Student: Which surface of the target does this antibody Fv cover?

Tutor: It covers a patch of helices and adjoining loops on an ExeA-like protein from Pseudomonadota, where charged and nonpolar side chains lie side by side. All the structures and binding outcomes here are computed predictions, and none comes from an assay.

Student: Here are the sequences, numbered sequentially along each chain rather than by an antibody scheme.

Target: MTGEKPVSAELVESVLSRQLDDLEPTLTRHGYRIKDLVEQFDARPTEIKALFSHALDPVRAAELRDKMLAAGLPI

Starting binder: VH: QVQLQESGAGLVKPSETLSLTCGVAGGSISGARWSWIRQPPGKGLEWIGEILASGSAYYNPSLKSRVTISVDTSKSQFSLKLSSVTAADTAVYYCARISLEGDNDTALDYWGQGTLVTVSS VL: DIQMTQSPSILSASVGDRVTITCRASQSGVIEIAWYQQKPGKAPTLVIYDATTLQSGVPSRFSGTESGTEFTLTISSLQPDDFATYYCQQEDATMMTFGQGTKLEIK

Folding the sequences together gives this model.
């Protein structure tokens, strides 16, 4: 049997986890408040709070991160 | 001050669709979260769901298969449809707001008067 | 799915009493807590948000506390206008849940 591709999946999850760890400090340092993120990214305040505490569903978390990157946020 | 008013039929037959509209006056439909809450007679409050001006909606999982919330920003209105109703859906239905532009971004600060919807044959 | 258990269901008290209503979350992760007052035939009105912050126009005899998964609403000296049903409400990332309510009645 051919082996699985655990390295790429595990690597993606590891990179995402590190990016989420840096997210709140970086955005706070650049003056973004939760309400700014809610208004700009059409999200609930509780979603942003959960994102910062690593409690948000991973698919939604990745979606919000991708929207922030596409909008040019310094993350 | 923001004012909310529910409107729609007060009597709905079983298996049909309950349909309500909330008119919003005295404030922008943008910059807020718009919720539907219901209360069966003599019972507690149940959150149905909410919508943002963008059209992004969130629903109570217990109702998700039967509920649709929509928004019309040009009319400053948002609406509720609840399909396949039974007597258990008889309740006072409230629309309500959470501001995104104040200190309170998580609690319902303005409520409509509520409208009783009775599900009966 | 976070449940909010509110106690007591009925509270009998006299004008001037100090009363406390408790709401307990079934698990940690409750992000935001609010308290509402509802009089018969009327919509609820916001009393407290963010667990401890009074809504504008609410009398200062109302206060809220938070400790772990336990949240309280206290009225320091009960007034006639305060006899009503009270609901706690939580919001997490995905949904909003209300406690079962406490009917505050005149003794």
């Amino acid at each position: 049997m051919t082996g699985e591709k655990p390295v790429s999946a595990e690597l993606v999850e590891s990179v995402l986890s590190r990016q989420l760890d840096d997210l709140e400090p970086t955005l706070t340092r650049h003056g973004y408040r939760i309400k700014d993120l809610v208004e700009q990214f059409d999200a609930r305040p509780t979603e942003i709070k959960a994102l910062f505490s690593h409690a948000l569903d991973p698919v939604r978390a990745a979606e919000l991160r991708d929207k922030m990157l596409a909008a040019g946020l310094p993350i | 001050q923001v004012q909310l008013q529910e409107s729609g039929a007060g009597l709905v037959k079983p298996s049909e669709t309950l349909s309500l509209t909330c008119g919003v006056a005295g404030g922008s439909i943008s910059g807020a979260r718009w919720s539907w809450i219901r209360q069966p007679p003599g019972k507690g409050l149940e959150w149905i769901g909410e919508i943002l001006a963008s059209g992004s909606a969130y629903y109570n999982p217990s109702l998700k298969s039967r509920v649709t919330i929509s928004v019309d920003t040009s009319k400053s209105q948002f609406s509720l449809k609840l399909s396949s109703v039974t007597a258990a859906d008889t309740a006072v239905y409230y629309c309500a707001r959470i501001s995104l532009e104040g200190d309170n971004d998580t609690a319902l600060d303005y409520w409509g008067q509520g409208t009783l919807v009775t599900v009966s044959s | 799915d976070i449940q909010m258990t509110q106690s007591p269901s009925i509270l009998s008290a006299s004008v001037g009493d100090r009363v406390t209503i408790t709401c307990r979350a079934s698990q940690s992760g409750v992000i935001e807590i609010a308290w509402y007052q509802q009089k018969p035939g009327k919509a609820p009105t916001l009393v407290i948000y963010d667990a401890t912050t009074l809504q504008s126009g609410v009398p200062s005899r109302f206060s809220g506390t938070e400790s772990g998964t336990e949240f309280t609403l206290t009225i320091s000296s009960l007034q006639p206008d305060d006899f009503a049903t009270y609901y706690c409400q939580q919001e997490d990332a995905t949904m909003m849940t209300f406690g079962q309510g406490t009917k505050l009645e005149i003794k």

Binder residues carry VH or VL, and unprefixed ones are the target's. Each mutant is compared with the parent, the best design so far. What does VL E91L do?

Tutor: The predicted effect is negative. VL E91, in CDR-L3, forms a salt bridge with R44 and rests against T46. The mutant cannot be placed reliably, but losing that charge pair is a likely cause.

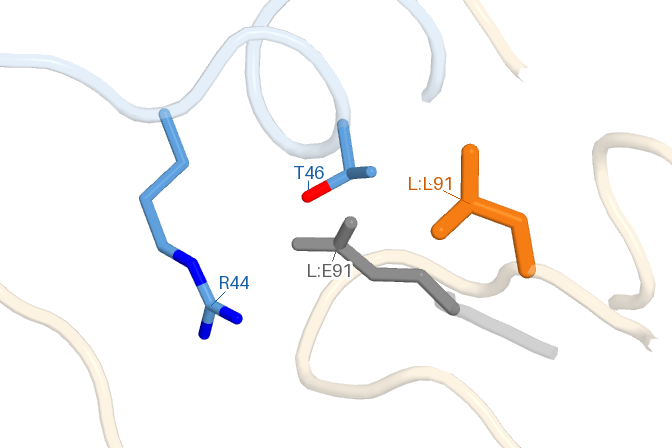
VL E91L beside target R44 and T46, with the old side chain gray, the new one orange and target residues blue. The close-ups each come from a single predicted structure, whose polar contacts are dashed; some don't hold up in repeat predictions, and the text doesn't count them.

Student: And VH D105G/VL D92S?

Tutor: The prediction is about level, so the parent stays. In CDR-H3, glycine gives up the K49 salt bridge and most contact with P45. The serine keeps a backbone hydrogen bond to T46 and adds one to R44, while VL E91 gains a hydrogen bond to T46. Gains and losses may cancel.

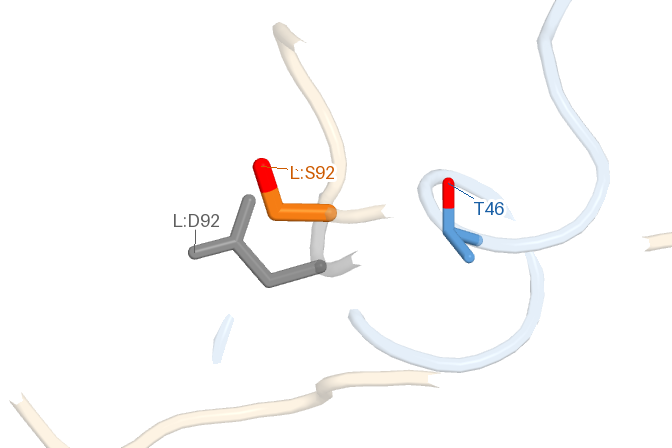
VL D92S beside target T46.

Student: What about VH L100N/VL T94W?

Tutor: Little change is expected, and neither swap is kept. VH L100 lies against V38 and P45, whereas asparagine only grazes K35. The tryptophan loses a backbone hydrogen bond to R44. New packing may compensate: VH L52 meets A43, and VL V30 meets K49 and A50.

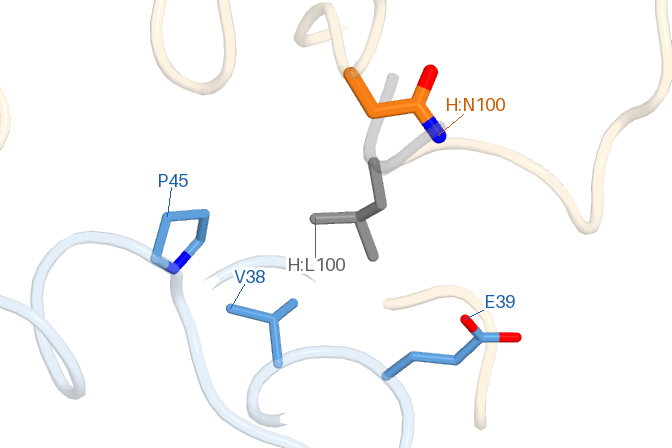
VH L100N beside target V38, E39 and P45.

Student: How does VH E50L/VH L100I fare?

Tutor: It is expected to hurt. VH E50, in CDR-H2, also forms a salt bridge with R44, which leucine cannot do. Isoleucine stays nonpolar but changes the shape offered to V38 and P45. With paired swaps and no dependable structure, the blame cannot be divided.

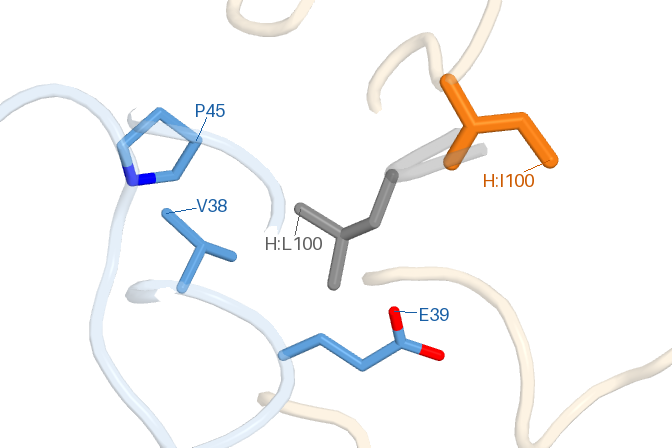
VH L100I beside target V38, E39 and P45.

Student: What happens with VH Y58D?

Tutor: The predicted effect is neutral, leaving the parent in place. This CDR-H2 tyrosine leans on R44, and aspartate makes a salt bridge there instead. Contacts with K35, E39 and D42 appear elsewhere, but VL A93 and VL T94 lose their backbone hydrogen bonds to R44, perhaps offsetting the gains.

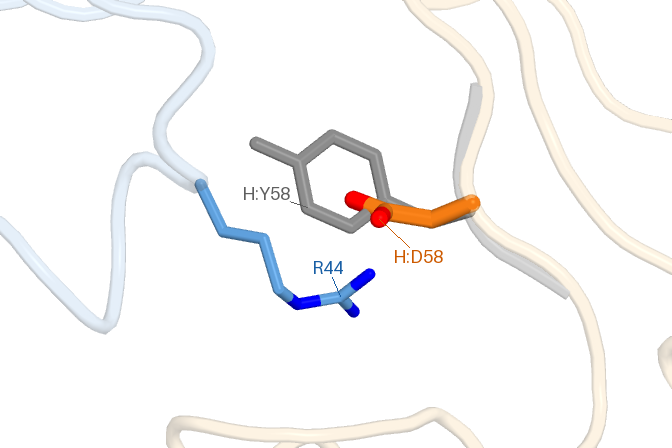
VH Y58D beside target R44, with the old binder laid onto the new pose.

Student: And VH Y58F?

Tutor: That is expected to help, and it becomes the parent. Phenylalanine touches A43 as well as R44. VH G31 gains a backbone hydrogen bond to E39, and VH S56 packs against D42. Without its hydroxyl, the ring may settle more easily on this target loop.

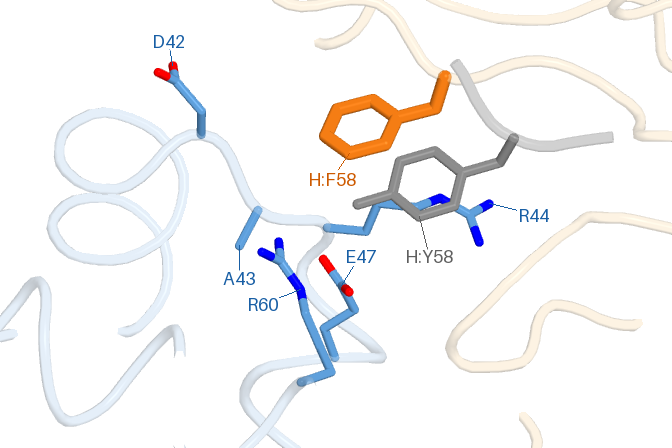
VH Y58F among target residues including D42, A43 and R44.

Student: What does VL A93N do to this parent?

Tutor: Its predicted effect is negative. The alanine touches E47 and makes a backbone hydrogen bond to R44. Asparagine keeps the E47 contact and reaches L56 but loses the bond, possibly because its bulk displaces CDR-L3.

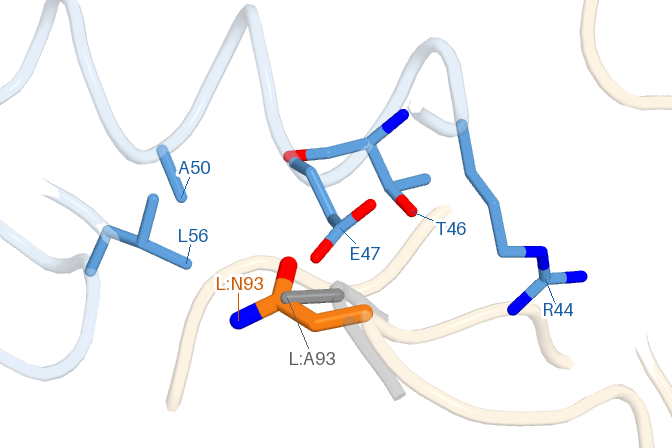
VL A93N among target residues including R44, E47 and L56.

Student: How about VH F58Y/VL A93G?

Tutor: Together they are expected to hurt. Tyrosine adds hydrogen bonds to the backbone of D42 and A43. Glycine bonds through its backbone to both R44 and T46 but leaves E47, and VL D92 loses its backbone bonds to R44 and T46. Undoing the earlier swap probably contributes, though glycine's share is unknown.

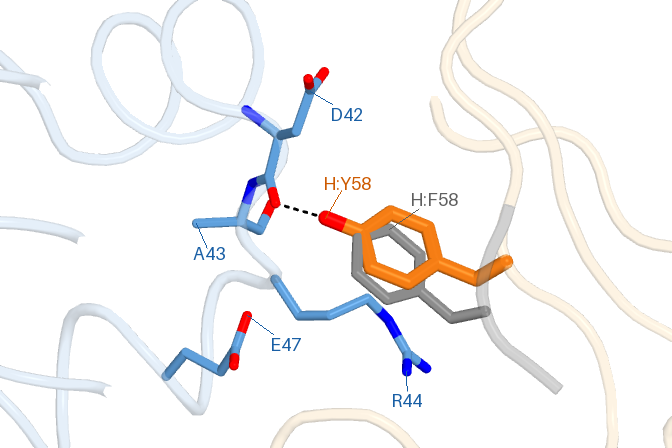
VH F58Y beside target D42, A43, R44 and E47.

Student: And VH F58L/VL E32D?

Tutor: The predicted effect is negative. Leucine retains R44 but not A43, while the CDR-L1 aspartate keeps the K49 salt bridge and adds a hydrogen bond to T46. Other contacts form around R44, yet VH L52 leaves V38, and VL D92 and VL A93 each lose a backbone bond. Either swap could be responsible.

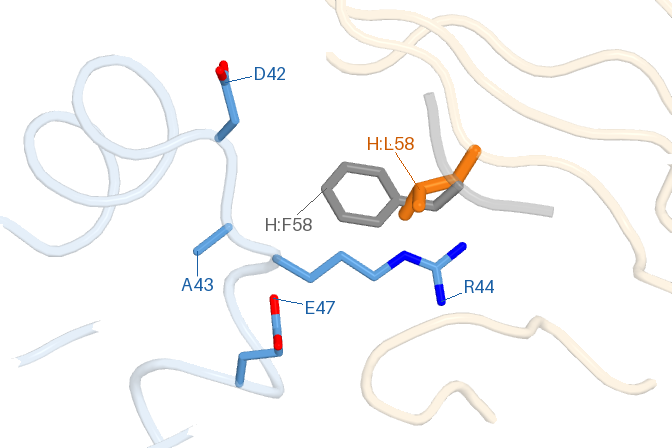
VH F58L beside target D42, A43, R44 and E47.

Student: What comes of VL E91I?

Tutor: It is expected to hurt badly. The glutamate touches T46 and pairs with R44, and the mutant's placement is too uncertain to describe. As with leucine, the likely problem is a nonpolar group facing arginine's positive charge.

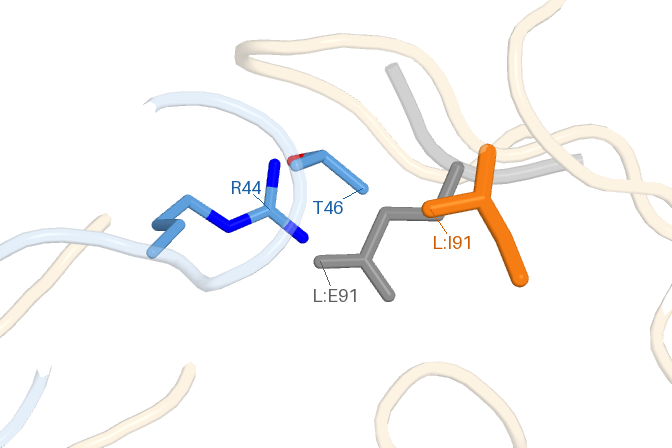
VL E91I beside target R44 and T46.

Student: And VL E91D?

Tutor: Here the predicted effect is positive, so the swap joins VH Y58F in the parent. Aspartate preserves the R44 salt bridge and hydrogen bonds to T46, while VH L52 gains contact with D42. The shorter acid seems to fit better, even though backbone bonds from VL D92 to T46 and VL T94 to R44 disappear.

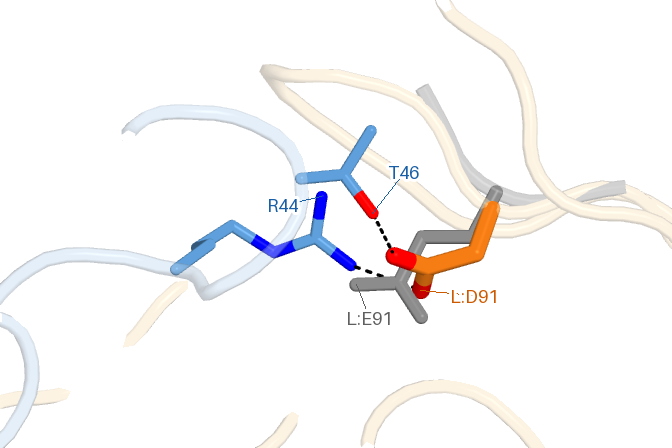
VL E91D beside target R44 and T46.

Student: What about VH E50N/VL D92L?

Tutor: A large negative effect is predicted, with no trustworthy arrangement of the complex. In the parent, VH E50 pairs with R44 and VL D92 bonds to it through the backbone. Removing both acids plausibly leaves that arginine poorly compensated, but neither swap is isolated.

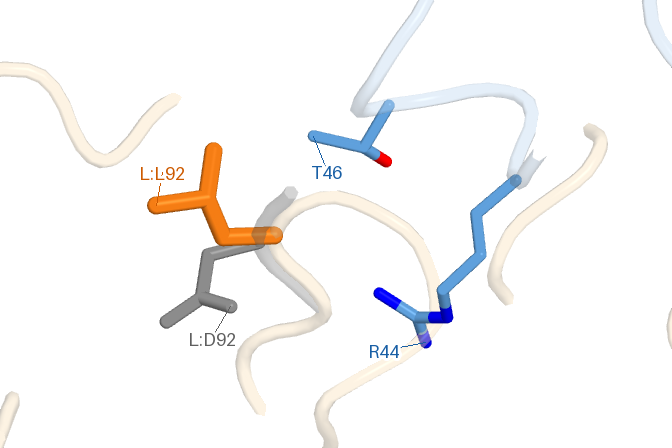
VL D92L beside target R44 and T46, with the mutant laid onto the parent's pose.

Student: How does VH T106E fare?

Tutor: This swap is expected to hurt. The CDR-H3 threonine only brushes T46 and K49. Glutamate packs against T46, hydrogen bonds to its backbone and forms a salt bridge with K49. These contacts look favorable and do not explain the result.

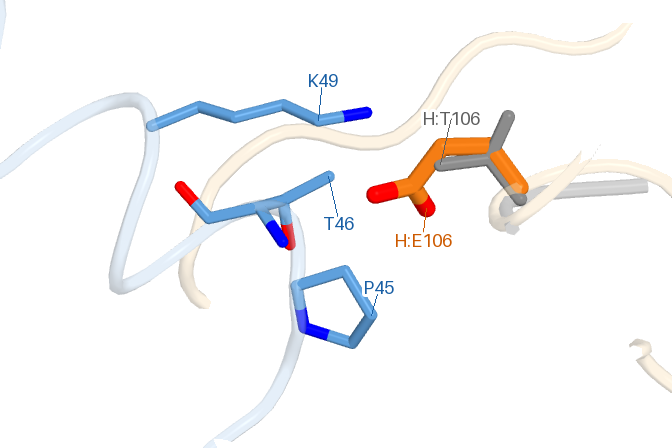
VH T106E beside target P45, T46 and K49.

Student: And VH S56N/VL D91N?

Tutor: The predicted effect is strongly negative. VL N91 trades the R44 salt bridge for a hydrogen bond and no longer bonds to T46. VH N56 hardly reaches D42, and despite some gains elsewhere, VH L52 and VH S54 lose their D42 contacts and VH G31 its E39 bond. The lost charge fits the other results at VL 91, but the CDR-H2 swap may matter too.

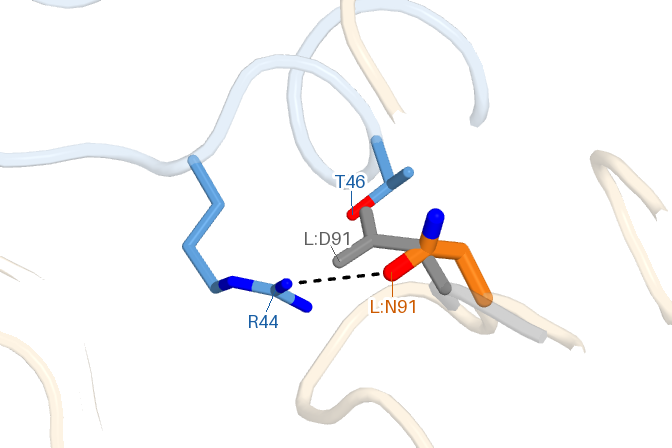
VL D91N beside target R44 and T46.

Student: What does VH R33V/VH F58W do?

Tutor: The pair is expected to help, and both are kept. VH R33, in CDR-H1, puts a positive charge near R44, and valine removes it while still touching P45. Tryptophan's broader ring covers D42 along with A43 and R44. VH S56 gains a hydrogen bond to D42 and VH L100 gains packing on K35 and P45, while losses include a salt bridge from VH E101 to K35. Less repulsion and wider packing are both plausible causes, and neither swap can take sole credit.

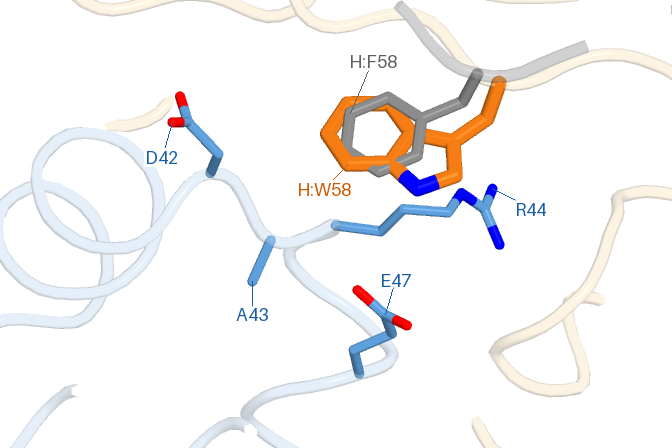
VH F58W beside target D42, A43, R44 and E47.

Student: Which design is best overall?

Tutor: That mutant, which carries VH R33V/VH Y58W/VL E91D relative to the start. Its predicted binding is far better than the starting design's, and its interface is modelled with confidence.

Final binder: VH: QVQLQESGAGLVKPSETLSLTCGVAGGSISGAVWSWIRQPPGKGLEWIGEILASGSAWYNPSLKSRVTISVDTSKSQFSLKLSSVTAADTAVYYCARISLEGDNDTALDYWGQGTLVTVSS VL: DIQMTQSPSILSASVGDRVTITCRASQSGVIEIAWYQQKPGKAPTLVIYDATTLQSGVPSRFSGTESGTEFTLTISSLQPDDFATYYCQQDDATMMTFGQGTKLEIK

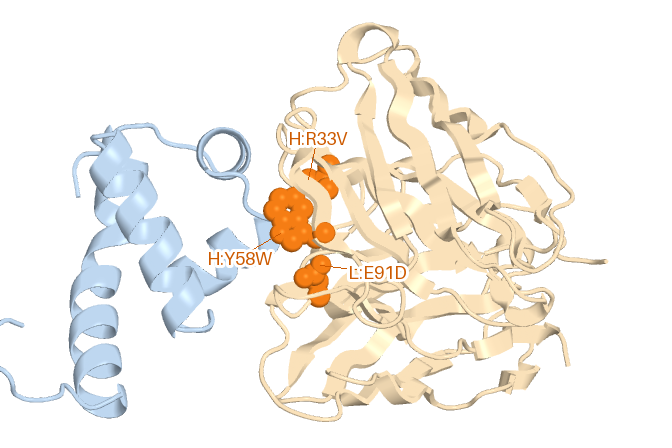
The whole final complex, with the target pale blue, the binder pale orange and side chains that differ from the start as orange spheres.

Student: So what does this target want from a binder?

Tutor: The predictions favor acids around R44, at VH 50 and VL 91. The evidence is clearest at VL 91, where aspartate beats glutamate, since VH 50 changes only in paired swaps. At VH 58 they favor a ring lying over A43 and R44: phenylalanine, or tryptophan together with an uncharged valine at VH 33.

Around that core, the best model has VH L100 against V38 and P45, VH S54 and VH S56 hydrogen bonding to D42, and a small VL A93 whose backbone reaches R44. VH D105 pairs with K49, although both it and VH L100 are replaced in double mutants with little net change.

The predictions argue against neutralizing R44's acidic partners, and against asparagine at VL 93 or glutamate at VH 106. An added salt bridge or hydrogen bond does not by itself mean better predicted binding.